# Mutational analysis of a minibinder against a TIGR03067 domain protein

The target is a TIGR03067 domain-containing protein from Planctomycetaceae, possibly a single domain of it. The site spans several strands and nearby loops, where aromatic and aliphatic side chains lie among arginines and other polar residues.

Target sequence: MMQRPDTLTGLMLRIVLVLLTGATATAAEPAPEEDYQILEGKWVRSFHDASLGPLRVENEMKSNLSIINIYDRNQNVTYSHRVKYRLQRVDDIKLLIYYDLEVLKGPKKGLKQNTLQPCIYRLRGDQLVVAEGMVEGDNFPSLIIVWWKVNPADPEPGI

Starting 83-residue minibinder: MDKIDEFFETLKKKAPNFMENFSEDDIEEAKEVLRNKGNIKEFALSLFSSEDEDDPYVDYDKVYQFLYYVAFYFGLDPDELMQ

Modelled complex:
Amino acid sequence: MMQRPDTLTGLMLRIVLVLLTGATATAAEPAPEEDYQILEGKWVRSFHDASLGPLRVENEMKSNLSIINIYDRNQNVTYSHRVKYRLQRVDDIKLLIYYDLEVLKGPKKGLKQNTLQPCIYRLRGDQLVVAEGMVEGDNFPSLIIVWWKVNPADPEPGI
Amino acid sequence: MDKIDEFFETLKKKAPNFMENFSEDDIEEAKEVLRNKGNIKEFALSLFSSEDEDDPYVDYDKVYQFLYYVAFYFGLDPDELMQ
């Protein structure tokens, strides 16, 4: 298992296992409270979909709830979900853990997923960087997602 | 093979779907930019911009994903790459 290249699911299972076995009750790190405050707000990214064209993704994070809305060029919401999140730290690794996902709009509307989905994250100024698909002994992720913080006083386009 | 060649071999192995965005000519151009300490952000912007004048766009997800791969692999400051 651990010696094969992995998908996002495989990395998440490994991270969850490390949390259950490597983070003993006496060694468990507290949640990084400062990071909760930094995460609160609106984050944006954009990409081009082969079928739908340019899409803008908004991620509003507040009170341990993340709401994702994906907008097309006409400002119509093409996809939406809500998911809860919490932060953990195991040694020097910061984890953003999603759980209780519900798809609110899109092809899988009504889907609910209650399994834990941990990601490695870093906060860098106005960026939230999320890394996925890492395997044991390999610090090179198969996917990196970069979110940009929207400043309410200066409504920056998500560029 | 030098460090820059190793970087792209690592990307091909670890992020093959992402590397589908690069032709072999694109890879060689990116290597040249990196070897000459050129503006890798401008290269990424050019690579991930629309060629269709009727539907212009920039795929910033791919731009930033690539720039973060570069920054992490070579130990560079991501903020300097993204200026």

Initially, binder helix 5 lays Y64, Y68 and Y69 along a hydrophobic stretch from target F140 to W148, while helix 1 also meets target F140. Binder acids pair with target R45 and R124. Below, residues belong to the binder unless assigned to the target, and each variant is built on and compared with the running best. All structures and binding effects are computed estimates that await experimental testing.

## 1. Y69F and A71Q

With Y69F and A71Q in helix 5, the variant is a better predicted binder. F69 gives up tyrosine's hydrogen bonds to the backbone of target P141 and S142, but packs against both and retains target F140 and I144. Q71 just reaches target R122, where alanine had no stable contact. Elsewhere, K14 and Q65 gain hydrogen bonds to the target backbone, while D55, Y57 and D61 lose polar contacts. A nonpolar ring may suit this hydrophobic patch, although neither mutation is isolated. Both are carried forward.

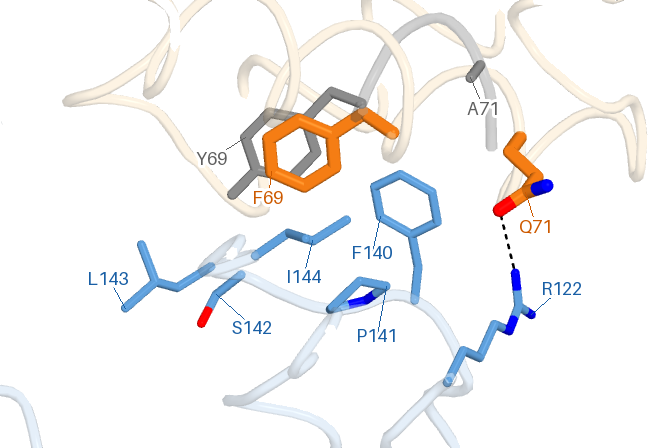
Y69F and A71Q near target R122, F140 and I144, with old side chains gray, new ones orange and target residues blue. Dashes in these pictures mark polar contacts in a single prediction; some don't hold up in repeat predictions, and the text doesn't count them.

## 2. T10S and N17D

The T10S and N17D variant ranks lower. In helix 1, S10 still meets target F140, and position 17 in helix 2 stays off the interface. F7 gains contact with target F140, but F72 loses it, and Q65 loses its hydrogen bond to target I144. Removing threonine's methyl group may rearrange the local packing.

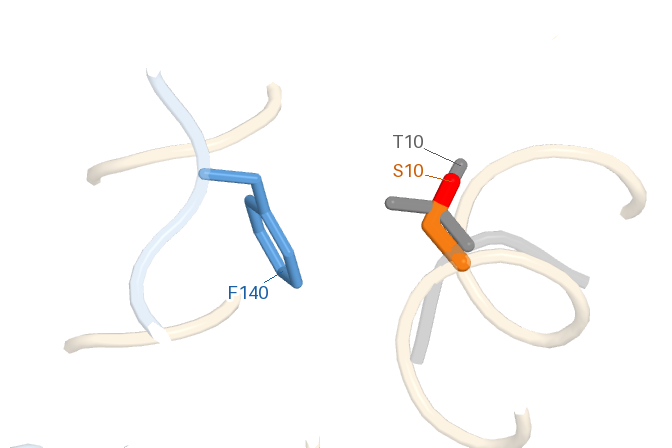
T10S beside target F140.

## 3. L45I and S46N

L45I and S46N are predicted to be tolerated, leaving the ranking essentially unchanged. Neither helix 4 position engages the target before or after, which plausibly explains the neutral result. The running best is kept.

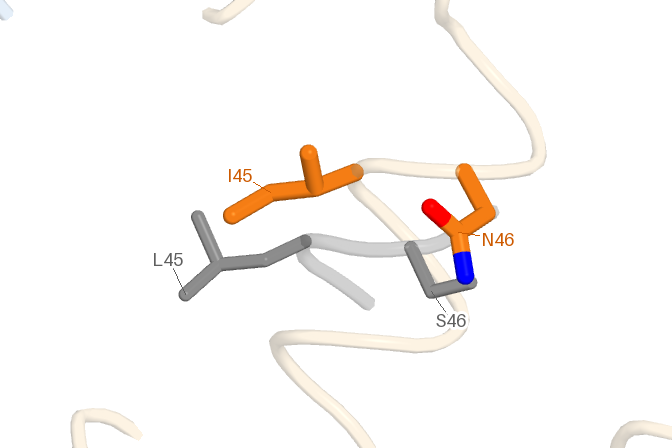
L45I and S46N, with no target residue close enough to show.

## 4. Q65L and Y68D

Q65L with Y68D is predicted to be severely damaging, and no reliable binding mode emerges. In helix 5, Q65 had bonded to the backbone of target I144, while Y68 covered target R124, V129, I144 and V146 and bonded to target Q127. Leucine's side chain cannot hydrogen-bond, and aspartate would put a charge against largely nonpolar surface, so either could be responsible.

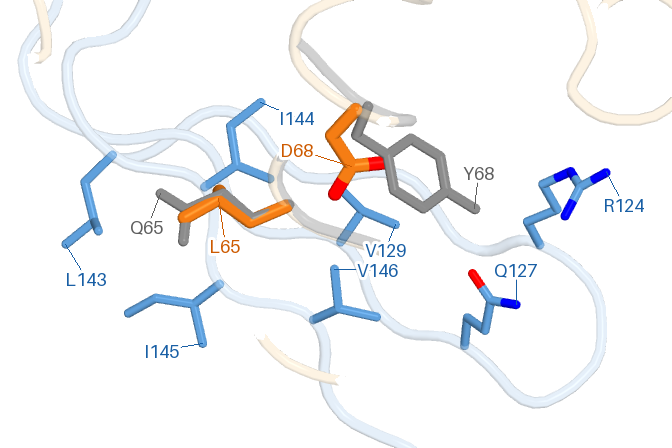
Q65L and Y68D superposed on the earlier pose, near target Q127, V129, I144 and V146.

## 5. D61E and Y73P

The calculation strongly disfavors D61E with Y73P and cannot place the variant with confidence. D61 had formed a salt bridge with target R45, and Y73 had rested on target F140. Glutamate preserves the charge, so distortion of helix 5 by proline is the likelier, though unproven, cause.

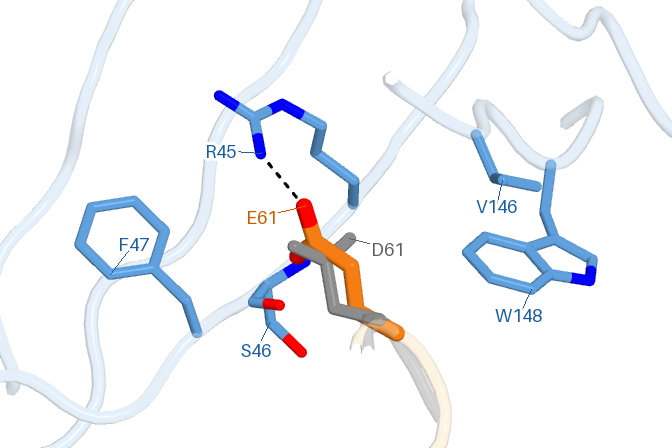
D61E near target R45, S46 and F47.

## 6. D59G and F72L

D59G and F72L give a much poorer predicted binder. In helix 5, L72 keeps target F140 and P141 but misses target A131, and loop residue 59 loses a marginal contact with target S46. The binder shifts, with Y57 leaving target H48 and D55 bonding to target S46. Leucine may underfill the ring's space, and glycine may loosen the loop.

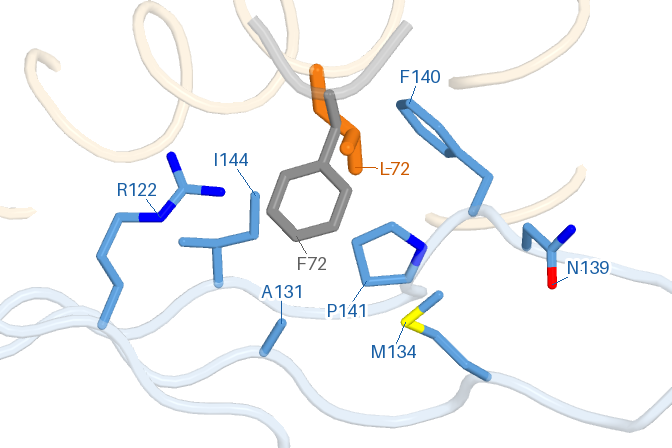
F72L among target A131, M134, F140 and P141.

## 7. N17L and E20R

Carrying N17L and E20R, the variant outperforms the running best in silico. Neither helix 2 position has a stable target contact before or after, so direct contacts do not explain the gain. An effect on the binder's own fold or charge is possible. Both mutations join the running best.

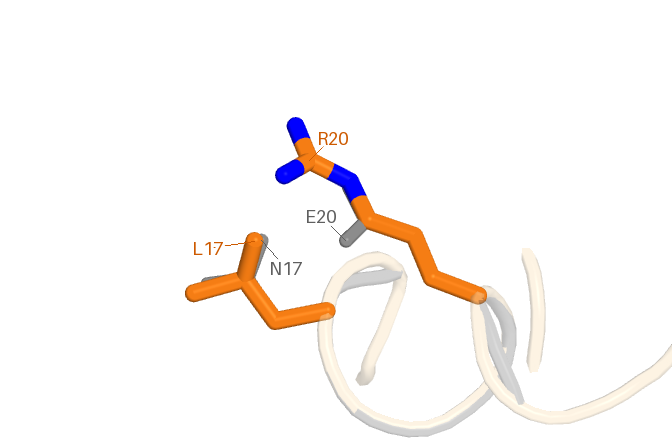
N17L and E20R, with the old binder superposed on the new pose and no target residue in range.

## 8. F69Y and F72R

Combining F69Y and F72R ranks far lower and leaves the binding mode uncertain. F69 had packed along target F140 through I144, and F72 against target R122, M134, F140 and P141. Both replacements add polarity to this cluster, and R72 may also be repelled by target R122.

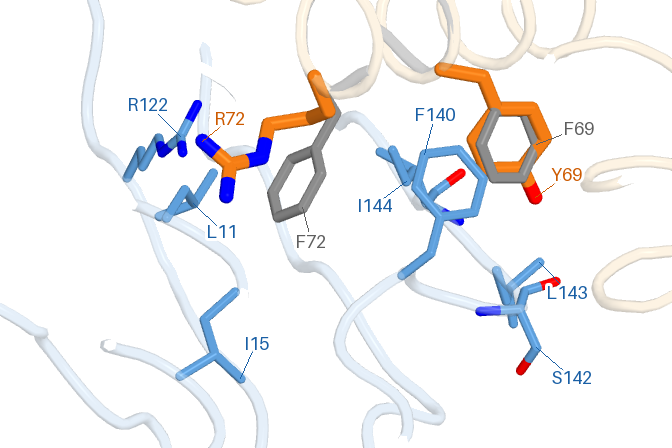
F69Y and F72R superposed on the earlier pose, near target R122, F140 and I144.

## 9. K14N and F72S

K14N plus F72S underperforms badly in silico, yielding no dependable complex. From helix 1, K14 had made a salt bridge with target D138 and hydrogen bonds to the backbone of target G133 and F140. Asparagine is neutral and probably too short to substitute, while serine removes the aromatic surface at position 72. The two losses cannot be separated.

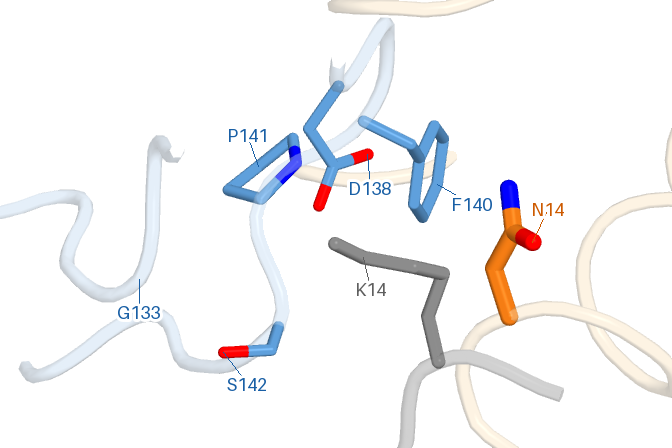
K14N near target G133, D138 and F140.

## 10. D59S and M82Y

D59S and M82Y are disfavored by the calculation. Loop residue 59 loses glancing contacts with target S46, F47 and H48, as does helix 6 residue 82 with target R124. D61 also leaves target F47, and F72 leaves target M134. These indirect losses may matter more than the direct ones.

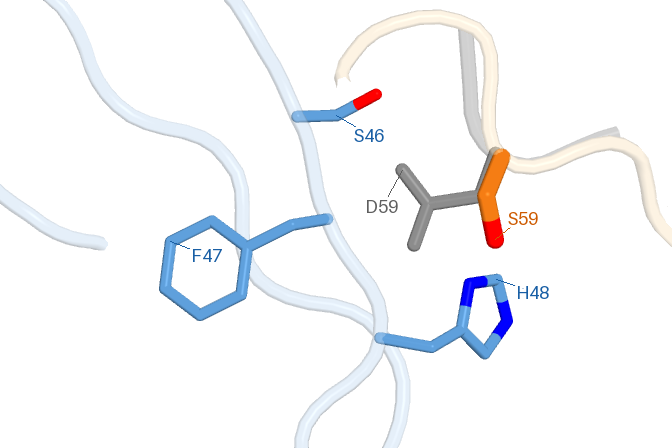
D59S near target S46, F47 and H48.

## 11. Y64F and P78V

The variant with Y64F and P78V is a far poorer predicted binder. F64 preserves the packing on target V146 and W148. In helix 6, however, P78 had packed against target R124 and bonded to it through the backbone, whereas V78 only grazes it. Proline may hold that backbone in place, though loss of the Y64 hydroxyl could also contribute.

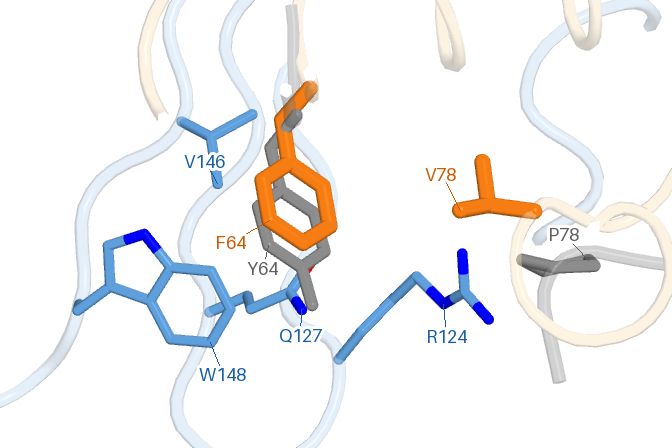
Y64F and P78V with target R124, Q127, V146 and W148.

## 12. L11F and A15T

Together, L11F and A15T are predicted to be highly damaging. F11 in helix 1 still meets target F140, now joined by F7, and T15 in the following loop packs more fully on target S142. Yet packing is lost between K14 and target D138, Y60 and target I159, and Q65 and target I144. The added bulk may displace these partners.

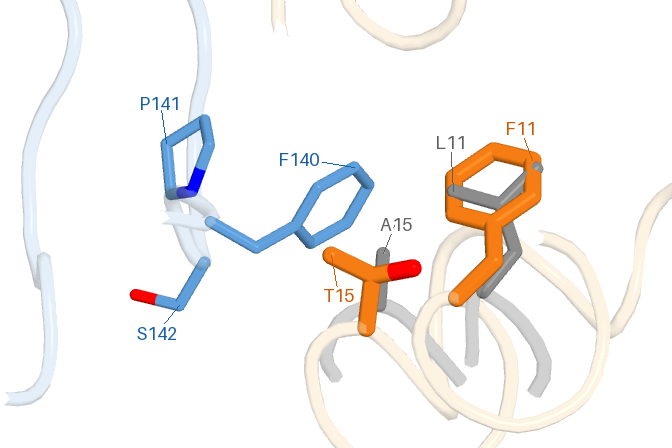
L11F and A15T beside target F140, P141 and S142.

## 13. Y57N and D59M

The loop mutations Y57N and D59M underperform in silico. Y57 had rested on target H48, whereas N57 only brushes target S46 and M59 finds no lasting partner. E53 and V58 gain contacts nearby, but D61 leaves target F47 and Q65 leaves target I144. The new loop contacts apparently fail to compensate.

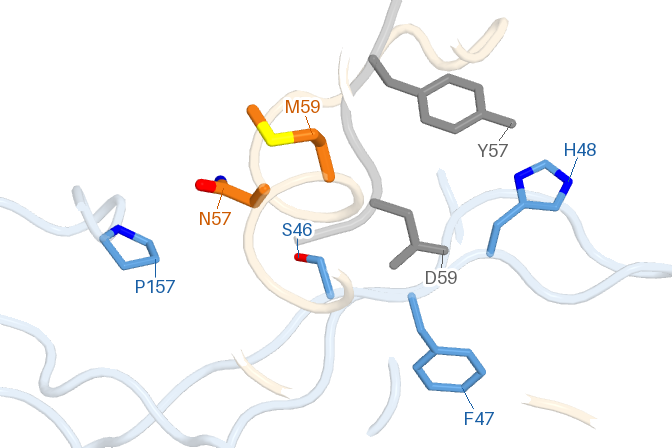
Y57N and D59M near target S46, F47 and H48.

## 14. D59L and M82R

With D59L and M82R, the variant ranks about level with the running best, which is retained. Both positions lose their faint contacts and the binder shifts. New hydrogen bonds from E53 to target H48 and D55 to target S46 may offset losses at Y57, D61 and Q65. Neither D59 nor M82 appears essential.

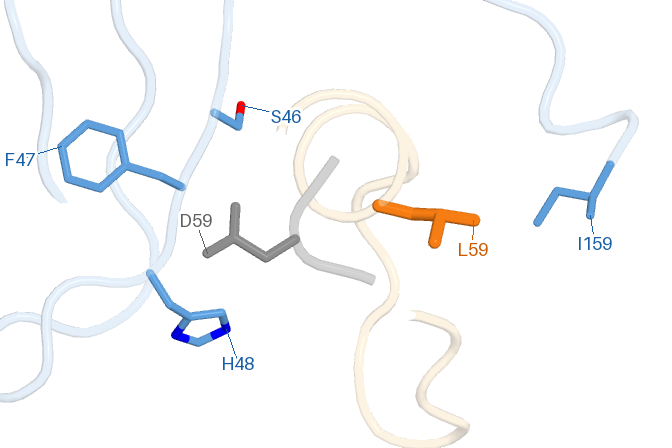
D59L near target S46, F47, H48 and I159.

## 15. T10Y and F69L

T10Y with F69L is strongly disfavored by the calculation. Y10 keeps target F140 and adds a hydrogen bond to target D138. L69 retains target F140 and I144 but loses the residues between them, and Q65 and F72 also lose packing. Leucine probably covers this stretch less well than a ring, although the bulkier Y10 may share responsibility.

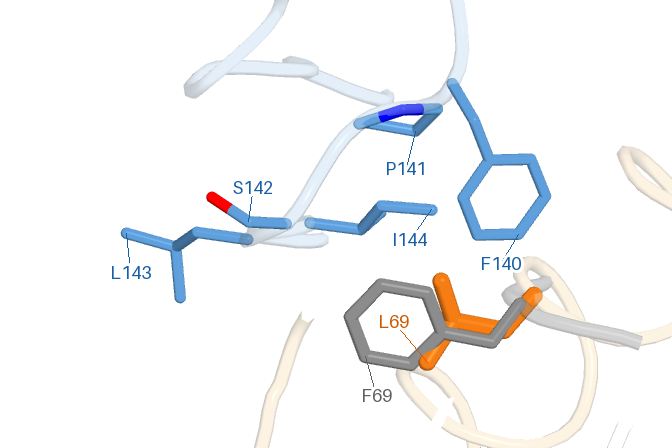
F69L along target F140 through I144.

## 16. D55P and F69Y

The D55P and F69Y variant ranks much lower. Loop position 55 has no stable target contact in either form. Y69 bonds to the backbone of target S142 but no longer packs on it or on target L143, and D79 loses its salt bridge with target R124. As variants 1 and 8 also suggest, the hydroxyl may cost more than it returns, though proline could separately strain the loop.

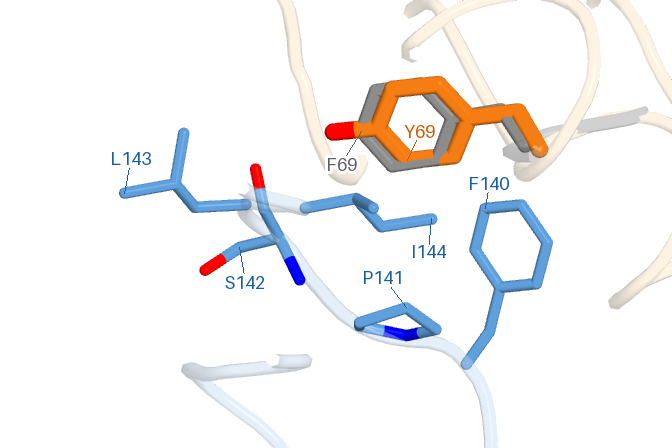
F69Y along target F140 through I144.

## 17. Y64I and F74K

Y64I and F74K, both in helix 5, produce a much poorer predicted binder with no trustworthy placement. Isoleucine may not reproduce the packing of Y64 on target V146 and W148. F74 had no stable target contact, so lysine there might instead disturb the binder's fold.

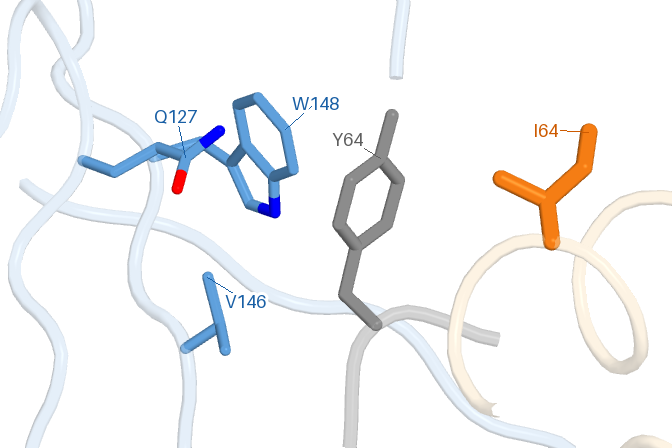
Y64I superposed on the earlier pose, near target Q127, V146 and W148.

## Final design and interface preferences

The overall best is variant 7, which carries N17L, E20R, Y69F and A71Q. It ranks far higher than the starting design, and its interface is predicted with confidence.

Final sequence: MDKIDEFFETLKKKAPLFMRNFSEDDIEEAKEVLRNKGNIKEFALSLFSSEDEDDPYVDYDKVYQFLYFVQFYFGLDPDELMQ

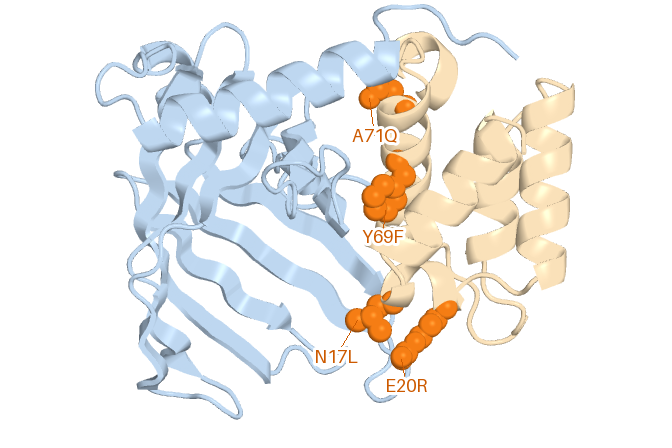
The final complex, with the target pale blue, the binder pale orange and side chains that differ from the start as orange spheres.

The predictions favor an aromatic face on helix 5: Y64 on target V146 and W148, Y68 across the neighboring strand surface with a hydrogen bond to target Q127, and F69, F72 and Y73 around target F140. Phenylalanine appears preferable to tyrosine or leucine at position 69. T10 and L11 complete this cluster with moderately sized side chains.

Around that core, the favored design pairs a long, positive K14 with target D138, and acidic D61 and D79 with target R45 and R124, respectively. Q65 bonds to the backbone of target I144, Q71 to target R122, and the P78 backbone to target R124. L17 and R20 are favored jointly without touching the target, while positions 45, 46, 59 and 82 accept some substitutions.

Because mutations come in pairs, individual preferences remain inferences. The calculations argue against shrinking or charging the aromatic face, shortening K14, adding bulk at positions 11 and 15, putting proline in helix 5, or replacing Y64 and P78 together.